Side chain swaps in a minibinder for a fungal DRBM domain

The target is a DRBM domain-containing protein from the fungal group Suillineae, possibly one domain of it. Its site includes helical residues such as Arg20, Tyr21, Arg28 and Glu81, strand residues such as Ile53 and Tyr55, and the loop from Gly82 to Ile84.

Target sequence: MSPANQNHYAMRLNNFFQKRYGASAHQRHQYEVTSGGPQNHLLWEGTYLIEGIKYGVGQGSNKGDAKEAAAEDTIKLLAREGVIVP

Starting 90-residue minibinder: MSEEERRILREMEEELRRLLREYQELFDRGASPEEKIRVGRKIMRAIRKIQKFLKRAGGYDKKAREKYTRMYVLHAKFVEVAEEELRAQQ

Backbone model:
Amino acid sequence: MSPANQNHYAMRLNNFFQKRYGASAHQRHQYEVTSGGPQNHLLWEGTYLIEGIKYGVGQGSNKGDAKEAAAEDTIKLLAREGVIVP
Amino acid sequence: MSEEERRILREMEEELRRLLREYQELFDRGASPEEKIRVGRKIMRAIRKIQKFLKRAGGYDKKAREKYTRMYVLHAKFVEVAEEELRAQQ
């Protein structure tokens, strides 16, 4: 755990999938990332899929930030549906 | 939707919320695959009941369809994993 970084959304989400899916977690969720925009202002967009269904989407100036934003959005969507990611 | 229909929907949604809390607790305490299957199937039935009601009452719009479909698919897959876990114990 990194005490200096309180935004561990991707790790929390991965732990949740491991707890719910066990050994098949890798097969049951995916993360996709693309980039776009002008070369001097490249923007990354990430998307989580659960069972092939799009969940949260996030953007950032690098791949890591996009993944954290997508994970946060996924966690919020799950919470709205009554599924809590601790 | 009439006031009576809104009351019925609220009751079904409260039952679904109750079941979702129970399901979370099962995973928190490492409950057996049998219990995960039992409660997971109750959740799936509760979702279908709400979907059927909304279709009849006229409230099954795009947002509701997307929400309840995602919830159903998610819990169907949680149950599927618990069923595999149970078979692995036998």

All structures and binding effects here are computed, not measured. Each candidate makes one swap in the current lead, the best design so far, and is compared with it.

Q: What happens when binder Arg70, on helix 3, goes to Leu?

A: Predicted affinity falls sharply, and no reliable pose emerges. The arginine lies against target Ile53 and Tyr55 and forms a salt bridge with Glu81. Leucine keeps hydrocarbon but gives up reach and charge, which may both matter.

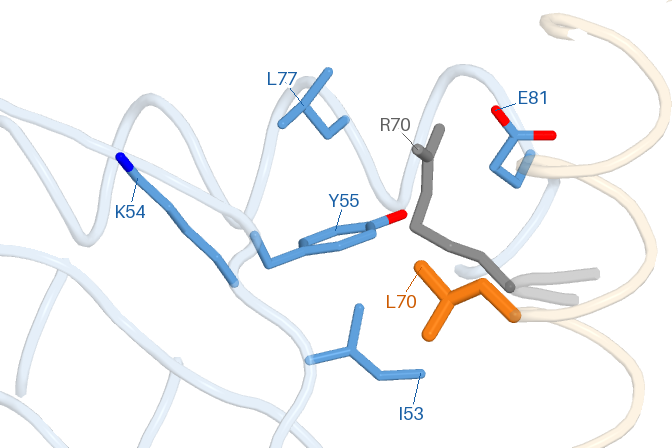
Arg70 to Leu near target Ile53, Tyr55 and Glu81, with the old side chain gray, the new one orange and target residues blue. Dashes in these pictures mark polar contacts in a single prediction; the text follows the consensus of the predictions, so the two can differ.

Q: How does Leu20 to Tyr fare on binder helix 1?

A: It is far inferior by the score, and its placement is uncertain. Leucine only grazes target Glu81 and Gly82, but there may be little room for a ring.

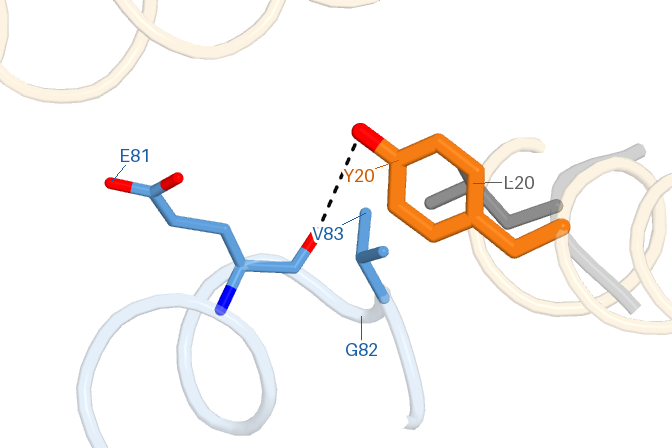
Leu20 to Tyr near target Glu81, Gly82 and Val83.

Q: What about Met71 to Phe on binder helix 3?

A: This candidate is predicted to bind much more weakly and cannot be positioned with confidence. Flexible methionine rests on target Glu81, a fit that a rigid ring probably cannot copy.

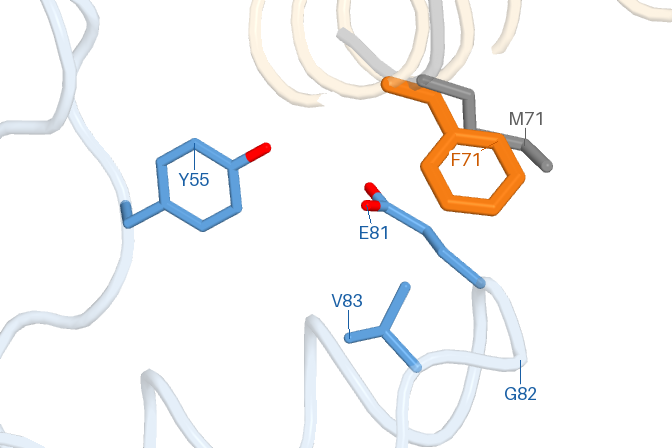
Met71 to Phe near target Tyr55, Glu81 and Val83.

Q: One helical turn earlier, what does binder Lys67 to Ile do?

A: Predicted affinity falls. Both residues merely brush target Glu81, so contacts do not explain the loss. Lysine's positive charge may attract the glutamate from a distance.

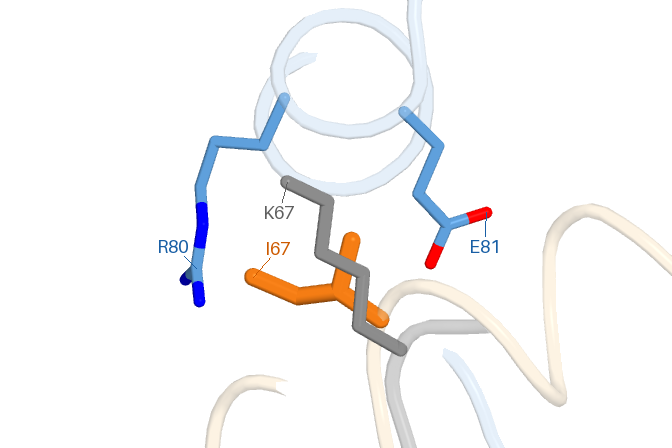
Lys67 to Ile near target Arg80 and Glu81.

Q: What follows from Val81 to Asn on binder helix 3?

A: Predicted affinity is essentially unchanged, and the starting design remains the lead. Asparagine keeps valine's contact with target Tyr21 and adds a hydrogen bond to the backbone of target Arg20. The cost of taking an amide out of water may cancel that gain.

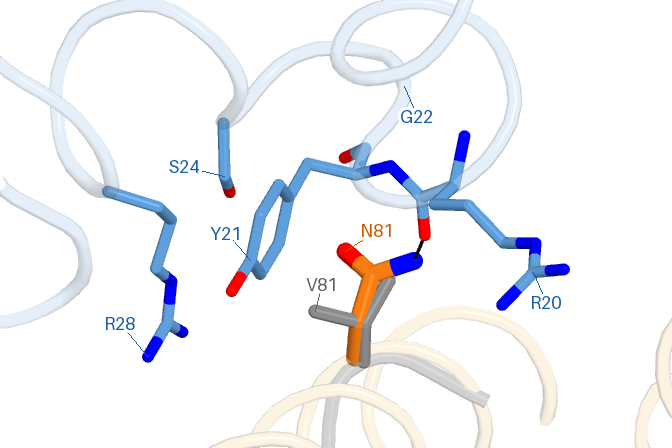
Val81 to Asn near target Arg20 and Tyr21.

Q: How does Tyr23 to Trp compare on binder helix 1?

A: It is far inferior by the score, with no dependable pose. Tyrosine hardly reaches target Arg20, so direct contact explains little. The larger ring might disturb the binder's own packing.

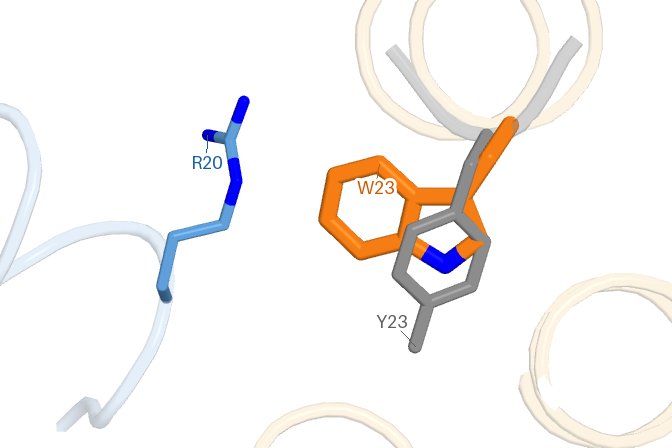
Tyr23 to Trp near target Arg20.

Q: A turn along that helix, what does binder Phe27 to Tyr do?

A: The candidate is predicted to bind more tightly and becomes the current lead. Both rings lie against target Arg20, and aromatic faces suit arginine's flat, charged end. No new hydrogen bond appears here, so the hydroxyl's contribution is unclear.

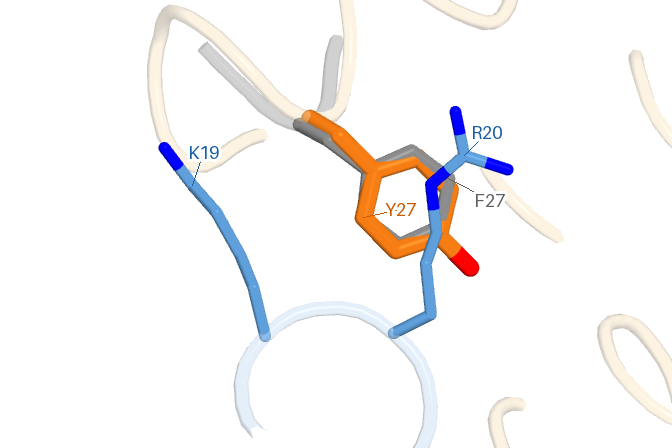
Phe27 to Tyr near target Lys19 and Arg20.

Q: With Tyr27 in place, how does Gln24 to Glu fare on binder helix 1?

A: Predicted affinity drops steeply. Glutamine hydrogen-bonds to target Arg20 and the backbone of Ile84, while glutamate only rests against Ile84. Binder Leu74 gains contact with target Val83, but binder Arg70 loses one it makes in the lead, with target Leu77. Glutamine can both donate and accept hydrogen bonds, which probably matters more than a charge opposite to arginine's.

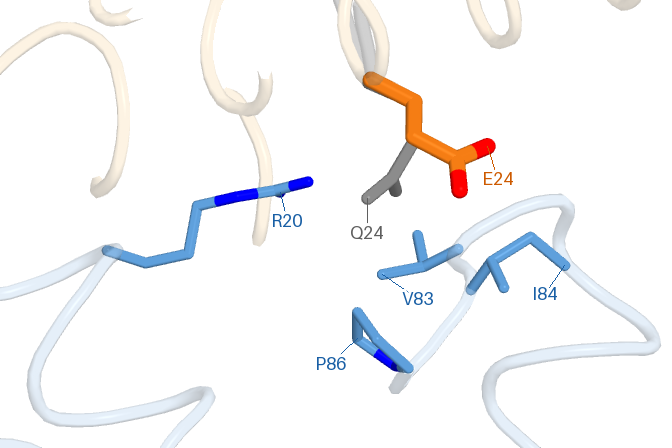
Gln24 to Glu near target Arg20 and Ile84.

Q: What is the effect of binder Arg70 to Ser?

A: The candidate is predicted to bind far more weakly, and its pose is doubtful. Serine is too short to replace arginine against target Ile53, Tyr55 and Leu77, and cannot form the salt bridge to Glu81. Polarity alone seems insufficient.

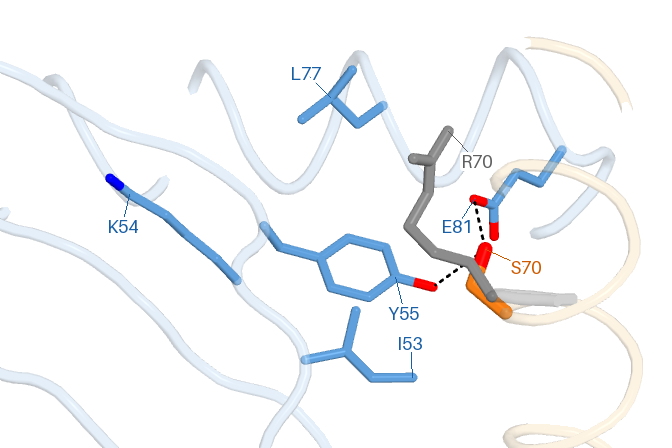
Arg70 to Ser near target Ile53, Tyr55, Leu77 and Glu81.

Q: What does binder Tyr23 to Leu bring?

A: It is much inferior by the score. The faint touch on target Arg20 disappears, and binder Arg70 loses target Leu77. Since both larger and smaller residues do poorly, tyrosine's particular shape may support the binding face.

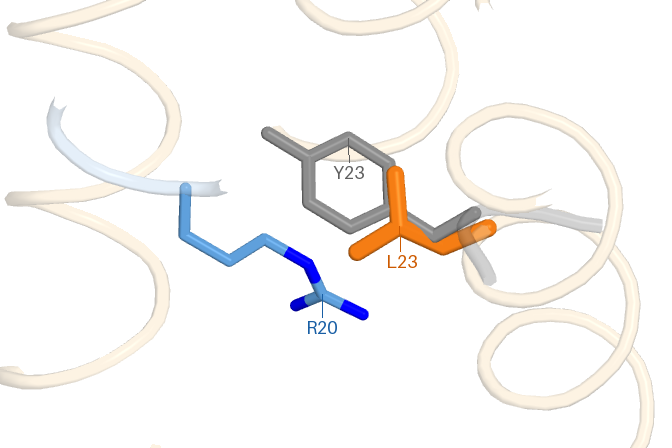
Tyr23 to Leu near target Arg20.

Q: How does binder Arg70 to Tyr turn out?

A: Predicted affinity falls a long way, with no trustworthy pose. A ring could in principle cover target Ile53 and Tyr55, but offers Glu81 no charge. The leucine, serine and tyrosine results together suggest a need for a long, positive side chain.

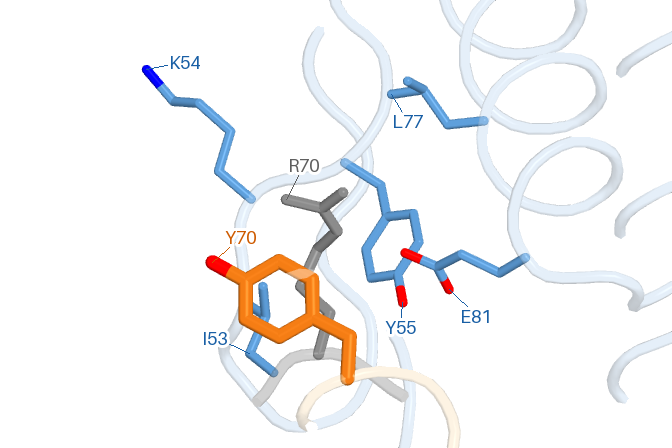
Arg70 to Tyr near target Ile53, Tyr55 and Glu81.

Q: What happens with Leu74 to Tyr on binder helix 3?

A: This candidate is predicted to bind much more weakly, and the complex is uncertain. Leucine lightly touches target Tyr21, Ile50, Tyr55, Leu78 and Val83. That largely hydrophobic hollow may not accommodate a longer ring with a polar tip.

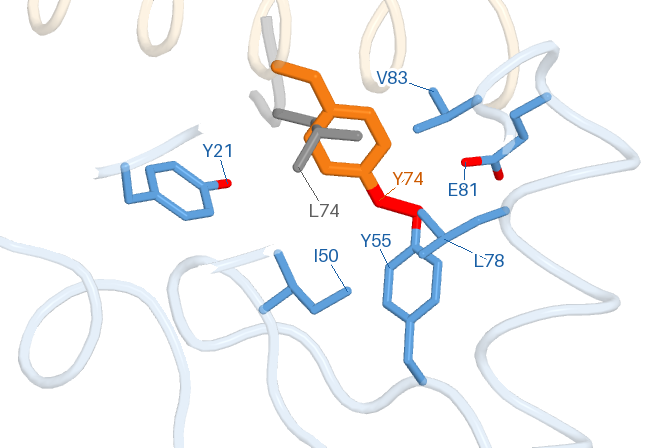
Leu74 to Tyr near target Tyr21, Ile50, Tyr55, Leu78 and Val83.

Q: How does binder Met71 to His compare?

A: It is far inferior by the score. Histidine still rests on target Glu81 and adds a hydrogen bond to its backbone, yet binder Arg70 loses target Leu77. As with phenylalanine, a stiff ring may fit poorly where methionine can bend.

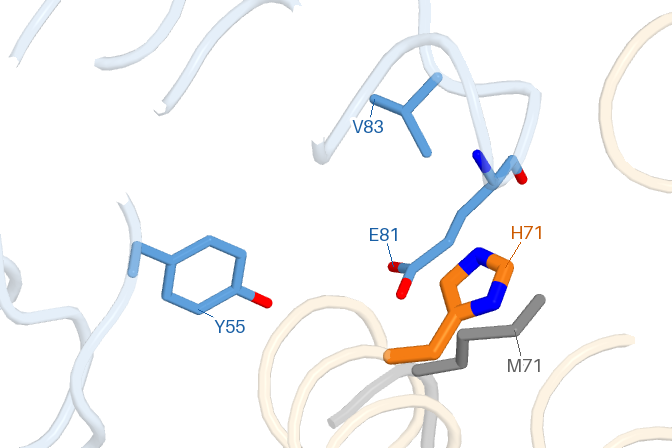
Met71 to His near target Tyr55, Glu81 and Val83.

Q: And binder Leu20 to His?

A: Predicted affinity falls heavily. Leucine's light touch gives way to packing on target Gly82 and a hydrogen bond to the Glu81 backbone, while binder Arg70 again loses target Leu77. Both rings tried here may crowd the loop and unsettle nearby contacts.

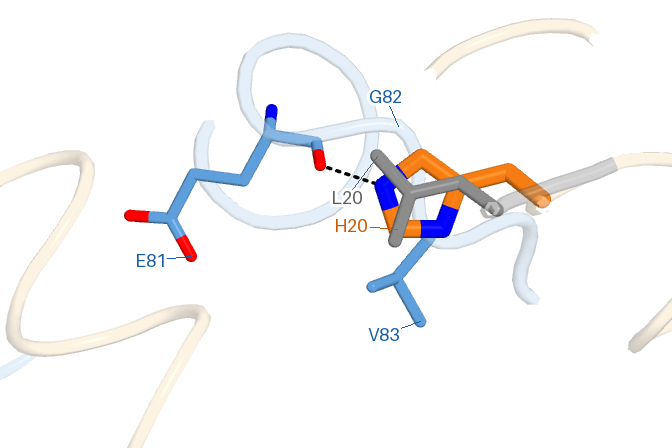
Leu20 to His near target Glu81 and Gly82.

Q: What does binder Tyr27 to Gln do?

A: The candidate is predicted to bind more weakly. Glutamine still lies against target Arg20, but binder Phe78 loses contact with target Phe16. A broad ring probably seats this part of the interface better than a flexible amide.

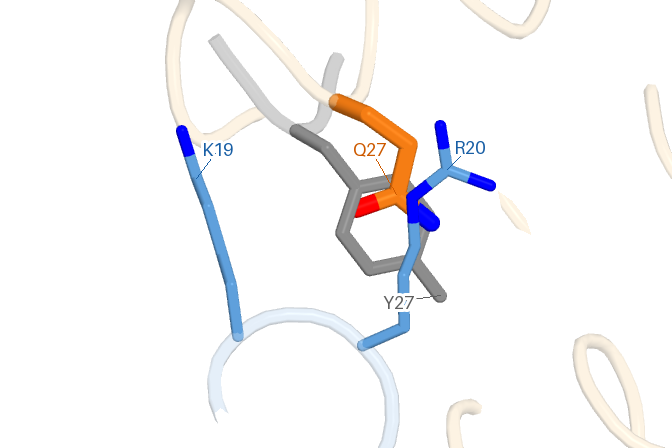
Tyr27 to Gln near target Lys19 and Arg20.

Q: What comes of Arg17 to Phe on binder helix 1?

A: Predicted affinity rises, and this candidate becomes the current lead, keeping Tyr27. Arginine has no lasting contact with the target, whereas phenylalanine settles on target Glu81 and Gly82. Glycine has no side chain, so it likely leaves backbone exposed for a flat ring to cover.

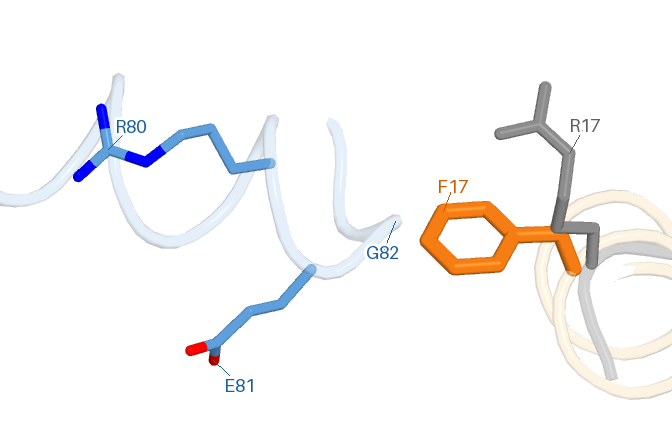
Arg17 to Phe near target Glu81 and Gly82.

Q: From that lead, how does binder Phe17 to Lys fare?

A: It is inferior by the score. Lysine makes no steady contact, binder Leu20 loses its packing on target Gly82, and binder Lys67 loses its packing on target Glu81. With arginine and lysine both trailing phenylalanine, this spot appears to favor a ring over a positive charge.

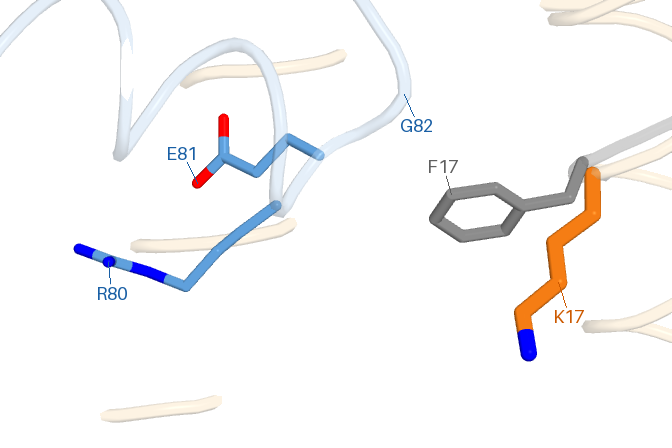
Phe17 to Lys near target Glu81 and Gly82.

The best design overall carries Phe27 to Tyr and Arg17 to Phe. It is predicted to bind far more tightly than the start, and its interface is modelled with confidence.

Final sequence: MSEEERRILREMEEELFRLLREYQELYDRGASPEEKIRVGRKIMRAIRKIQKFLKRAGGYDKKAREKYTRMYVLHAKFVEVAEEELRAQQ

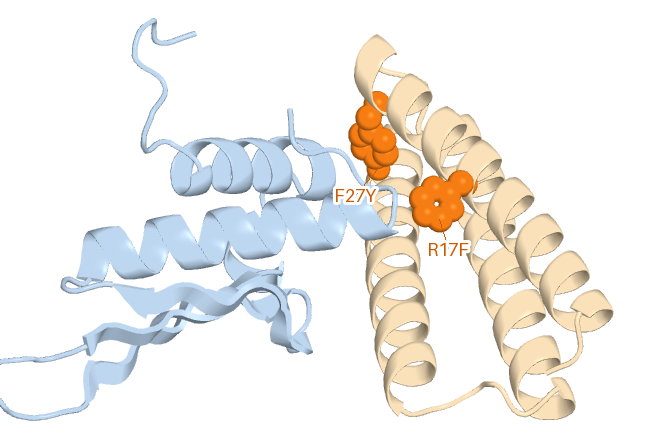
The whole final complex, with the target pale blue, the binder pale orange and the changed side chains, Phe17 and Tyr27, as orange spheres.

The predictions favor a binder that surrounds target Glu81 and Arg20. Around Glu81 they favor the binder's long, positive Arg70, which also covers target Ile53, Tyr55 and Leu77, along with flexible Met71, positive Lys67 and aromatic Phe17. Around Arg20 they favor a ring at binder position 27, tyrosine being the best tried, and the neutral amide of Gln24, which also reaches target Ile84. Binder Tyr23 and Leu74 are best kept despite their light contacts, while binder position 81 accepts valine or asparagine.

Binder Phe78 against target Phe16, Arg20 and Tyr21, binder Val73 and Lys77 against target Glu51, and salt bridges from binder Glu80 and Glu84 to target Arg28 complete the modelled interface, though no swap tests them.

The predictions argue against rings at binder positions 20, 71 and 74, an acid at 24, and removing the charge at 67 or 70. They also warn against adding a hydrogen bond at the expense of existing fit, since none of the three swaps that gain one to the target backbone raises predicted affinity.